# Fitting an antibody to the helix and strand of a DUF4911 protein

The starting design is an antibody Fv set against a DUF4911 domain-containing protein from Thermotogota. Every structure here is a computed model, and every binding outcome is a prediction rather than a measurement.

Target: MEYDVYLRIKSEDVHKLGYILEVEDNFVNMRKYENGLLRILVPADMLQELLEFLETVRKHVDFEVVECRENNGRI

Starting design: VH: EVQLVESGGGLVQPGGSLRLSCAASGFTVSDYSMSWVRQAPGKGLEWVATISVIESEIYYLDSVKGRFTISRDSSKNTLYLQMNSLRAEDTAVYYCAPVYWNTLAYWGQGTLVTVSS VL: DIQMTQSPSSLSASVGDRVTITCKASQNIEVLLAWYQQKPGKAPKTLIYLAKRLHTGVPSRFSGSGSGTDFTLTISSLQPEDFATYFCLQGRSGPYTFGQGTKVEIK

Folding the sequences together gives this model.
Amino acid sequence: MEYDVYLRIKSEDVHKLGYILEVEDNFVNMRKYENGLLRILVPADMLQELLEFLETVRKHVDFEVVECRENNGRI
Amino acid sequence: EVQLVESGGGLVQPGGSLRLSCAASGFTVSDYSMSWVRQAPGKGLEWVATISVIESEIYYLDSVKGRFTISRDSSKNTLYLQMNSLRAEDTAVYYCAPVYWNTLAYWGQGTLVTVSS
Amino acid sequence: DIQMTQSPSSLSASVGDRVTITCKASQNIEVLLAWYQQKPGKAPKTLIYLAKRLHTGVPSRFSGSGSGTDFTLTISSLQPEDFATYFCLQGRSGPYTFGQGTKVEIK
């Protein structure tokens, strides 16, 4: 099962976050960015690790986790 | 510094109406999902409504659907709860809170709604 | 709906005691659980989010653990200011639901 993790982030900072996630972790998929919200797809068994890592990344990139929701099969 | 100030509570008869306000500072109300939570005197906490930023979704506790309306005004940085057809069981302190990391991280002091003859 | 069941519903303890409160979810909620403290006449204050992360300014004597369906809040050495009612909240899915609360009283 997978989760959607939604982040409030400025468009100019999306590439910074993407680079950090790619270098440190290969289990996430950045999906759609629209209206200041970035959707990240993650397996349920990696959700805790991702959220803890995102807390660390906040020192370097300005964003906030808005909500995590179960993914309903959306790609 | 995040601050939330609820207002608009008071004494109202059954069947009456009230509009609650939640004035926010330290963050932009339209950037986050916002919730109302209530607590009857001497009782536990009960979620009432959420207005989400994800696809502009709105959710209500079943017992308030059709009677309560959550909304927000970005120009005033304020969340609202319009309460119609009030019943005695709606008597509670009402709190507003933003959703951060799937939790209600910050709370106001609340506003008391009393529904009584 | 996901139901949250807290235990115990109340307890009496002395200053310095180790206190443990549990919440059980009716469904897997991953780590999407928060703990709140509420004193009479006051708004709730956030203690813990993501099951184990301390909110800013919360004393280190508070800790949280668990994932899935079984969660624990621990106060390692109870202080006089810790008398309160404690609630858990599941944030996995709406409607967000609270446990019934655990009242902690001084013996």
């Amino acid at each position: 099962m997978e989760y959607d993790v939604y982040l409030r982030i400025k468009s100019e900072d999306v590439h910074k976050l993407g680079y950090i996630l790619e270098v440190e972790d290969n289990f996430v998929n950045m999906r759609k960015y629209e209206n200041g919200l970035l959707r990240i797809l993650v397996p349920a068994d990696m959700l805790q690790e991702l959220l803890e890592f995102l807390e660390t990344v906040r020192k370097h990139v300005d964003f906030e986790v808005v909500e995590c929701r179960e993914n309903n099969g959306r790609i | 510094e995040v601050q939330l100030v609820e207002s608009g509570g008071g004494l109202v008869q059954p069947g009456g109406s009230l509009r609650l306000s939640c004035a926010a500072s330290g963050f932009t109300v339209s950037d986050y999902s916002m919730s109302w939570v209530r607590q009857a005197p001497g009782k536990g906490l009960e979620w009432v409504a959420t207005i989400s930023v994800i696809e502009s979704e709105i959710y209500y506790l079943d017992s308030v659907k059709g009677r309560f309306t959550i909304s927000r005004d970005s120009s005033k940085n304020t969340l609202y709860l319009q309460m119609n057809s009030l019943r005695a069981e709606d008597t509670a302190v009402y709190y507003c809170a933003p959703v951060y990391w799937n939790t209600l991280a910050y709370w106001g002091q609340g506003t008391l709604v009393t529904v009584s003859s | 709906d996901i139901q949250m069941t807290q235990s115990p519903s109340s307890l009496s303890a002395s200053v310095g005691d180790r206190v443990t409160i549990t919440c059980k979810a009716s469904q897997n909620i991953e780590v999407l659980l928060a703990w709140y403290q509420q004193k009479p006449g006051k708004a709730p204050k956030t203690l813990i989010y993501l099951a184990k992360r301390l909110h800013t300014g919360v004393p280190s004597r508070f800790s949280g653990s668990g994932s899935g369906t079984d969660f624990t809040l621990t106060i390692s050495s109870l202080q006089p200011e810790d008398f309160a009612t404690y609630f858990c909240l599941q944030g996995r899915s709406g409607p967000y639901t609270f446990g019934q609360g655990t009242k902690v009283e001084i013996k």

VH lies along the target strand running from Glu64 to Glu70. VH Trp101 pairs backbones with target Val65 and rests its ring against the neighboring helix, at Leu51, Leu54, Glu55 and Arg58. VL covers that helix from Leu47 to Glu55.

Numbering is sequential along each chain. Binder residues are marked VH or VL, and unmarked residues belong to the target. Each design modifies the current lead, initially the starting design, and is compared with it.

## The strand and the helix's acidic face

Problem: VH Tyr32 packs on Glu64 and Val66, VH Ser52 hydrogen-bonds to Arg69, and VL Val31 touches Gln48. Would VH Tyr32Phe + VH Ser52Arg + VL Val31Asp help or hurt the interaction?

Solution: Hurt, badly, in the prediction. VH Phe32 keeps only Val66, while VL Asp31 still meets Gln48. VH Arg52 forms a salt bridge with Glu67 but brings its positive charge close to Arg69. Crowding and repulsion there are plausible causes.

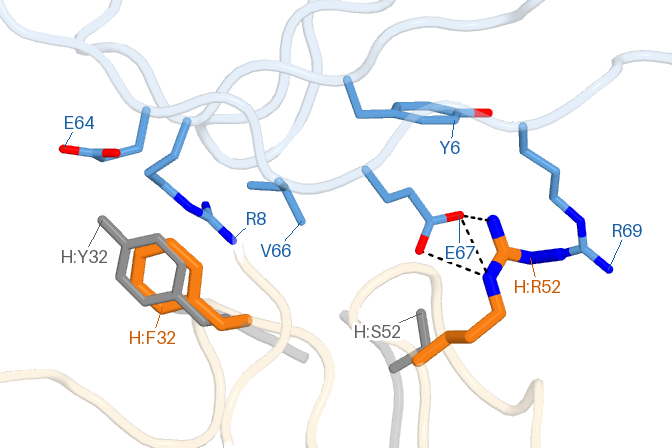
VH Tyr32Phe and VH Ser52Arg near target Glu64, Val66, Glu67 and Arg69, with old side chains gray, new ones orange and target residues blue. In every panel, a dashed line is a polar contact in that particular model; a bond that most other predictions lack is treated as absent in the text.

Problem: VH Tyr59 grazes Arg69, and VL Tyr49 packs on and hydrogen-bonds to Glu55. What is the verdict on VH Tyr59Asn + VL Tyr49Asn: help, hindrance or neither?

Solution: Neither, really, by the model. Both asparagines lack steady contact, but VL Arg53 gains a salt bridge with Glu55, perhaps compensating despite its proximity to Arg58.

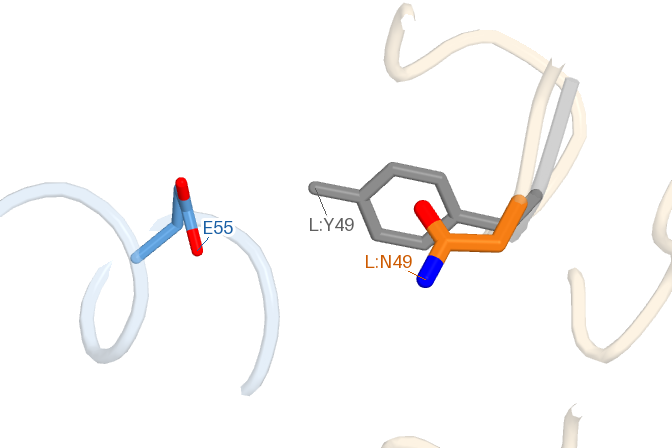
VL Tyr49Asn beside target Glu55.

Problem: VH Glu55 pairs with Arg74, VL Lys52 pairs with Glu52, and VL Tyr96 hydrogen-bonds to Glu67. Is VH Glu55Asp + VL Lys52His + VL Tyr96Thr worth it?

Solution: Not for binding; little change is expected. VH Asp55 takes over Arg69 from VH Glu57, VL His52 hydrogen-bonds to Glu52, and VL Thr96 loses contact. VL Arg53 picks up both Glu52 and Glu55, so these polar partnerships seem interchangeable.

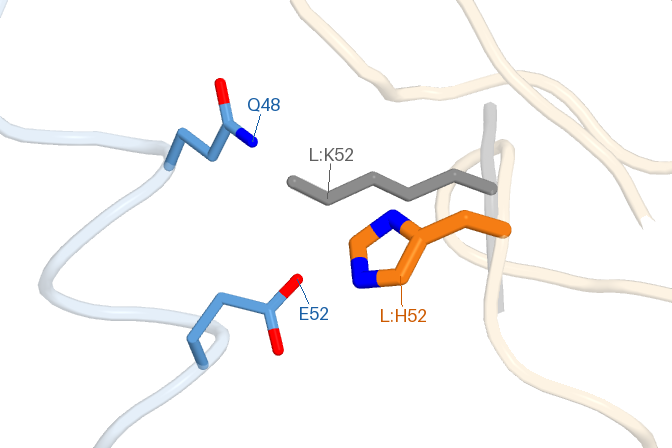
VL Lys52His with target Gln48 and Glu52.

## CDR-L1 and the loops along the strand

Problem: VL Glu30 packs on Tyr3 and Leu47, while VL Leu32 brushes those two and Leu51. Does VL Glu30Asp + VL Leu32Ala improve complementarity?

Solution: No, predicted binding worsens sharply, and the model cannot place the antibody reliably. Shortening both side chains may leave this hydrophobic patch poorly covered.

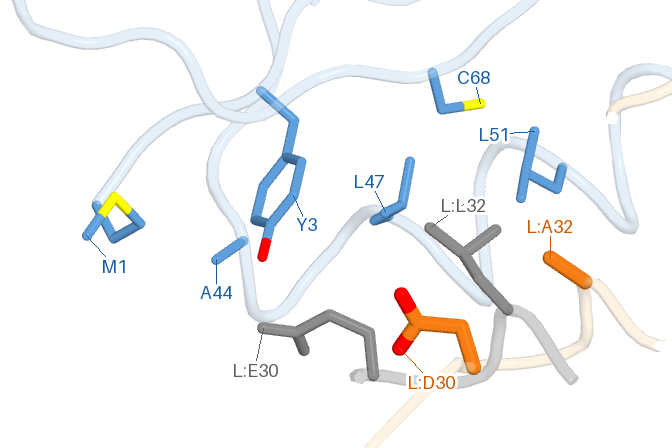
VL Glu30Asp and VL Leu32Ala near target Tyr3, Leu47 and Leu51.

Problem: VH Ile54 lies against Tyr6, Glu67 and Arg69. VH Asn102 touches Glu67 and Cys68, hydrogen-bonding to the latter's backbone. Which way does binding move with VH Ile54Glu + VH Asn102Trp?

Solution: Steeply downward, the model predicts, with no dependable binding arrangement. An acid beside Glu67 could be repelled, and a bulky indole may not fit where asparagine meets the backbone. Either could be responsible.

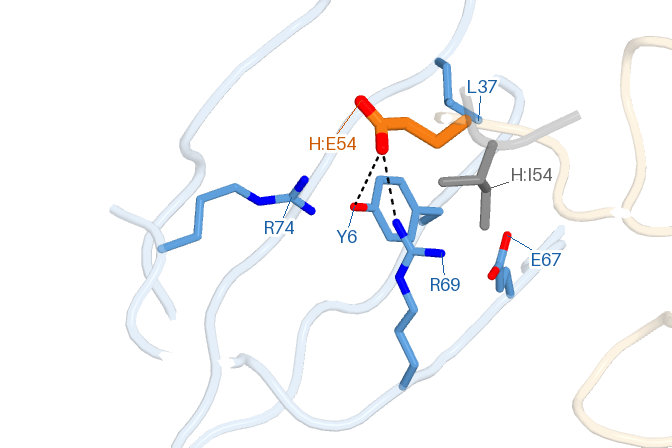
VH Ile54Glu among target Tyr6, Glu67 and Arg69.

Problem: VH Ile54 spans Tyr6, Glu67 and Arg69, and VL Glu30 rests on Tyr3 and Leu47. Would VH Ile54Leu + VL Glu30Gly help or hurt?

Solution: Hurt, according to the prediction. VH Leu54 retains only Tyr6, VL Gly30 merely skims Gln48, and VL Arg92 loses its salt bridge with Glu70. Leucine branches farther from the backbone than isoleucine and may fit less well, while glycine has no side chain to pack.

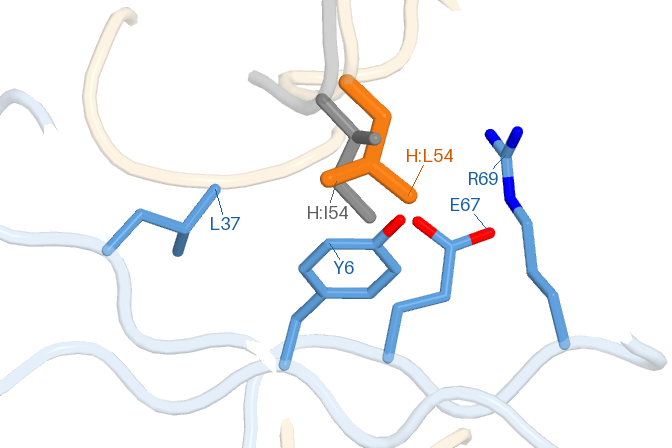
VH Ile54Leu near target Tyr6, Glu67 and Arg69.

## CDR-H1 and its partners across the interface

Problem: VH Tyr32 sits on Glu64 and Val66, and VL Arg53 lies against Glu55. Is VH Tyr32Phe + VL Arg53Tyr a help, a hindrance or neither?

Solution: A predicted help, and this becomes the current lead. VH Phe32 adds Arg8 to its contacts, and VL Tyr53 covers both Glu52 and Glu55. VL Tyr49 gains a hydrogen bond to Arg58, while VL Tyr96 loses its bond to Glu67. Broader ring packing may explain the gain. It also suggests that VH Phe32 was not the main trouble alongside VH Arg52.

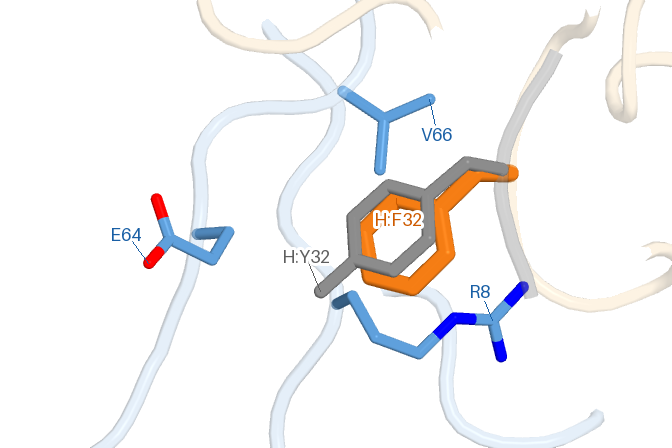
VH Tyr32Phe with target Arg8, Glu64 and Val66.

Problem: VH Ser33 hydrogen-bonds to Glu67, VH Tyr100 packs on Glu64, and VL Val31 meets Gln48. Is VH Ser33Thr + VH Tyr100Leu + VL Val31Asn worth trying?

Solution: Probably, yes. A gain in binding is predicted, and all three substitutions join the current lead. Each keeps its predecessor's contact. Elsewhere, VH Trp101 reaches Phe63 and VL Leu32 settles onto Leu51, though a few other contacts fade. The hydrophobic center may be seating better.

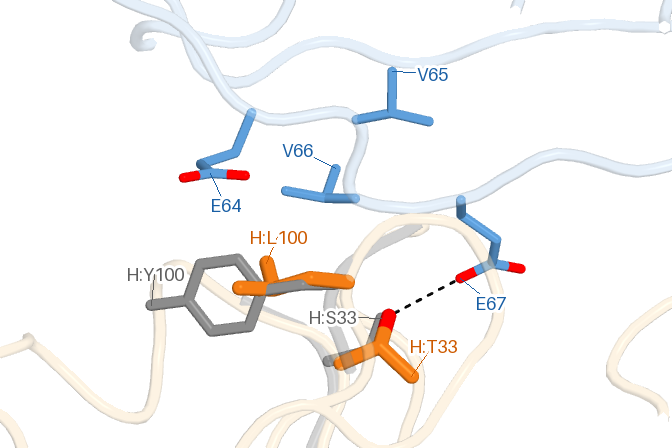
VH Tyr100Leu and VH Ser33Thr along target Glu64 to Glu67.

Problem: VH Asp31 packs on Arg8 and makes a backbone hydrogen bond with it, VH Val99 grazes Val66, and VL Asn31 touches Gln48. Does VH Asp31Trp + VH Val99Tyr + VL Asn31Ser improve the fit?

Solution: No, computed binding is much worse. The new residues keep the same contacts, but VH Trp101 and VL Leu32 both leave Leu51, and VL Tyr49 loses its bond to Arg58. The added bulk may shift the antibody off the helix's hydrophobic face.

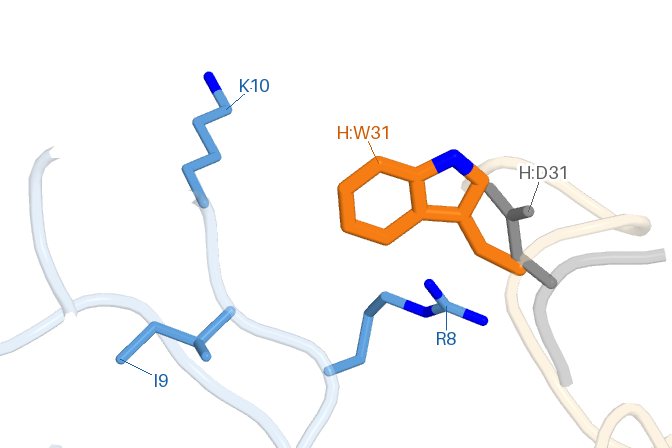
VH Asp31Trp near target Arg8, Ile9 and Lys10.

## Around Tyr6 and the helix leucines

Problem: VH Ile54 contacts Tyr6, Glu67 and Arg69. In the current lead, VL Glu30 only skims Gln48, and VL Leu32 rests on Leu51. In which direction does VH Ile54Val + VL Glu30Ile + VL Leu32Phe move binding?

Solution: Upward in the prediction, making this the current lead. VH Val54 keeps all three contacts, and VL Ile30 packs on Gln48. VL Phe32 spans Leu47, Leu51 and Cys68, linking helix and strand. Fuller coverage of that nonpolar patch is a likely reason.

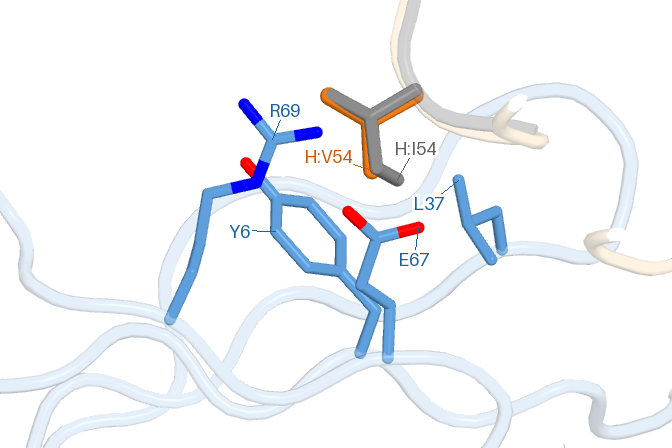
VH Ile54Val with target Tyr6, Glu67 and Arg69.

Problem: VH Val54 sits on Tyr6, Glu67 and Arg69. VL Arg92 hydrogen-bonds to Tyr3 and pairs with Glu70, while VL Gly94 has no stable partner. Would VH Val54Ile + VL Arg92Lys + VL Gly94Asn help or hurt?

Solution: Neither, really; modeled binding holds level. VH Ile54 matches valine's contacts, VL Lys92 keeps only the salt bridge, and VL Asn94 stays unengaged. Either beta-branched residue seems acceptable at VH 54, hinting that the preceding gain came from VL.

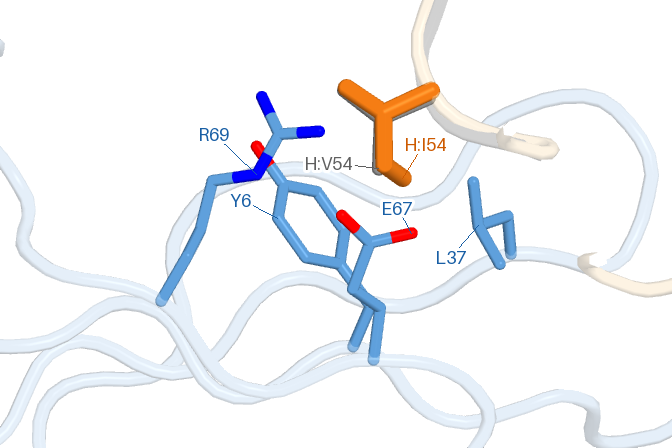
VH Val54Ile beside target Tyr6, Glu67 and Arg69.

## CDR-H2 and the strand's charged residues

Problem: VH Phe32 now packs on Arg8 and Val66, VH Val53 touches Val66, and VH Tyr59 brushes Arg69. What is the verdict on VH Phe32Arg + VH Val53Ile + VH Tyr59Gly?

Solution: Neither help nor hindrance is predicted. VH Arg32 pairs with Glu64, VH Ile53 moves to Leu37, and VH Gly59 has no lasting contact. The new salt bridge may offset lost packing and the loss of VH Ser52's bond to Arg69.

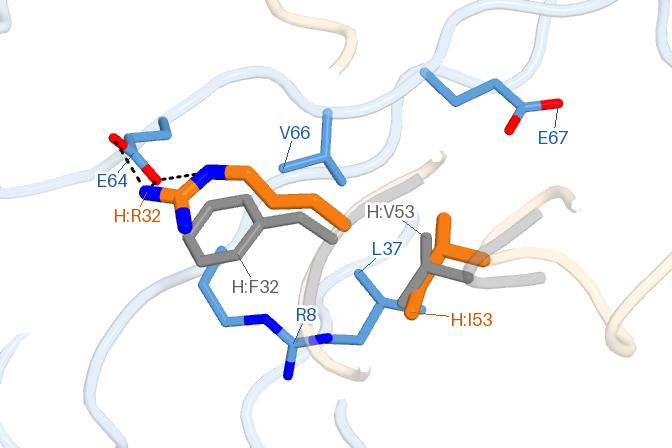
VH Val53Ile and VH Phe32Arg near target Arg8, Leu37, Glu64 and Val66.

Problem: VH Tyr59 grazes Arg69, VH Asn102 bonds to the Cys68 backbone, and VL Tyr53 covers Glu52 and Glu55. Is VH Tyr59Asp + VH Asn102Trp + VL Tyr53Arg worth it?

Solution: Probably not; binding is predicted to fall sharply, and the complex's geometry becomes uncertain. Both designs carrying VH Trp102 behave this way, making it the chief suspect, although it is never tested alone.

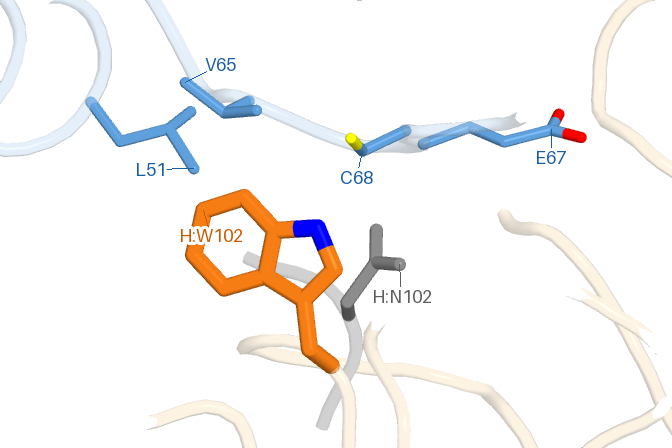
VH Asn102Trp near target Leu51, Val65, Glu67 and Cys68.

Problem: VH Ser52 now hydrogen-bonds to Glu67 and Arg69, VH Tyr59 skims Arg69, and VL Tyr53 lies over Glu52 and Glu55. Does VH Ser52Trp + VH Tyr59Trp + VL Tyr53Lys improve complementarity?

Solution: No, predicted binding worsens. VH Trp52 packs on Glu67 without serine's hydrogen bonds, VH Thr33 loses its bond too, and VH Trp59 finds no partner. VL Lys53 forms a salt bridge with Glu55 but gives up Glu52. Bulk at VH 52 again appears to disrupt the polar network.

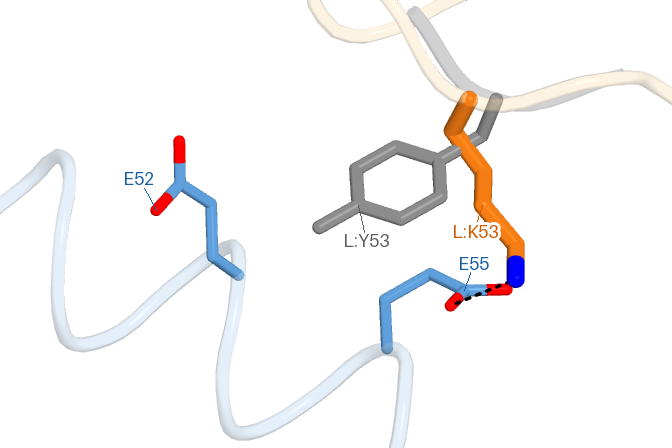
VL Tyr53Lys with target Glu52 and Glu55.

## The rim of the interface

Problem: VL Asn31 touches Gln48, and VL Lys52 pairs with Glu52. Which way does VL Asn31Leu + VL Lys52Pro shift binding?

Solution: No clear shift is predicted. VL Leu31 reaches both Gln48 and Glu52, while VL Pro52 disengages and VL Tyr53 slips off Glu52. The salt bridge may be worth little, or the leucine may compensate.

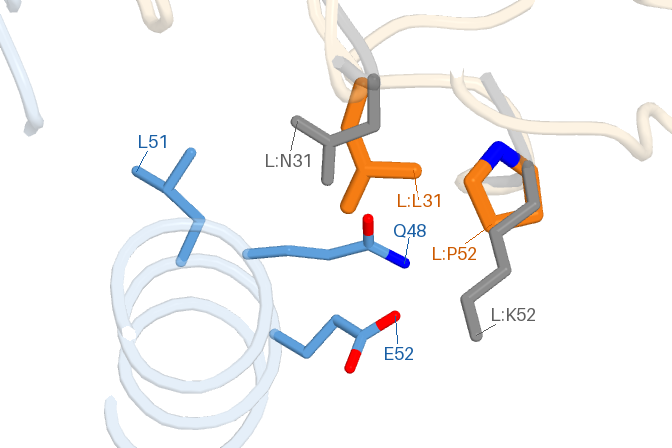
VL Asn31Leu and VL Lys52Pro near target Gln48, Leu51 and Glu52.

Problem: VH Ser30, VL Gly94 and VL Tyr96 make no consistent target contact in the current lead. Would VH Ser30Asp + VL Gly94Tyr + VL Tyr96Trp help or hurt?

Solution: Neither, in the model. None of the replacements engages the target, which probably explains the result. VH Tyr59 takes over the hydrogen bond to Arg69 from VH Ser52.

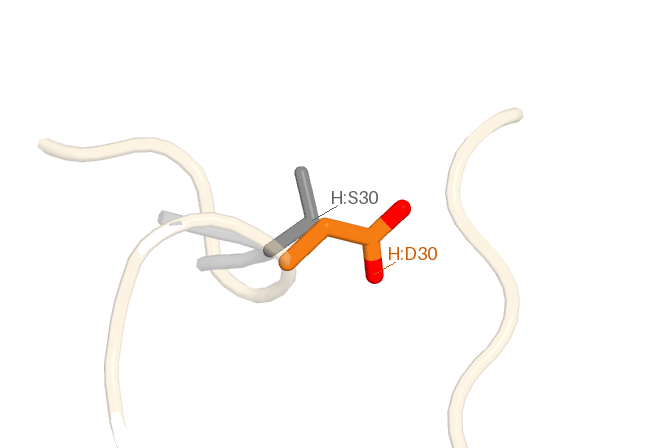
VH Ser30Asp, with no target residue close enough to be drawn.

## What this target wants

The best design carries VH Tyr32Phe + Ser33Thr + Ile54Val + Tyr100Leu and VL Glu30Ile + Val31Asn + Leu32Phe + Arg53Tyr. Its modeled interface is confident, and its predicted binding is far better than the starting design's.

Final design: VH: EVQLVESGGGLVQPGGSLRLSCAASGFTVSDFTMSWVRQAPGKGLEWVATISVVESEIYYLDSVKGRFTISRDSSKNTLYLQMNSLRAEDTAVYYCAPVLWNTLAYWGQGTLVTVSS VL: DIQMTQSPSSLSASVGDRVTITCKASQNIINFLAWYQQKPGKAPKTLIYLAKYLHTGVPSRFSGSGSGTDFTLTISSLQPEDFATYFCLQGRSGPYTFGQGTKVEIK

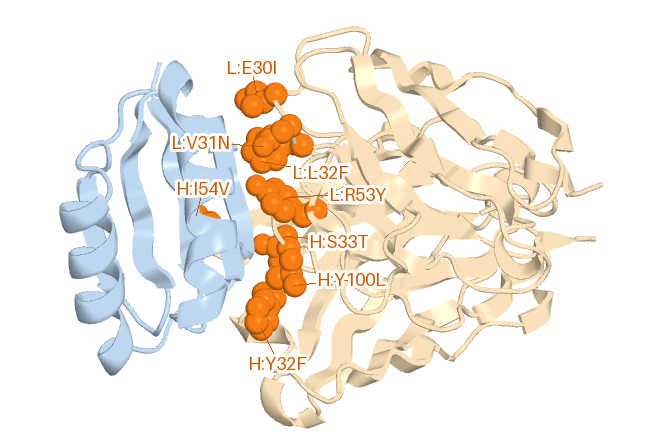
The final complex, with the target pale blue, the binder pale orange and side chains that differ from the start shown as orange spheres.

The predictions favor a well-covered hydrophobic center. VH Trp101, never substituted, lies between helix and strand, and VL Phe32 and VL Leu50 join it around Leu51. Isoleucine at VL 30 and tyrosine at VL 53 accompany gains along the helix.

On the strand, they favor compact side chains: serine or threonine at VH 33 and serine at VH 52 for the Glu67 and Arg69 network, valine or isoleucine at VH 54, and asparagine at VH 102 for the Cys68 backbone. VH 59 and VL 52, 94 and 96 look tolerant, and extra salt bridges bring no dependable gain.

Because substitutions always come in groups, individual blame remains an inference. Still, the predictions argue against bulk at VH 52 or 102, enlarging VH 31 and 99 together, leucine or glutamate at VH 54, and shrinking VL 30 and 32.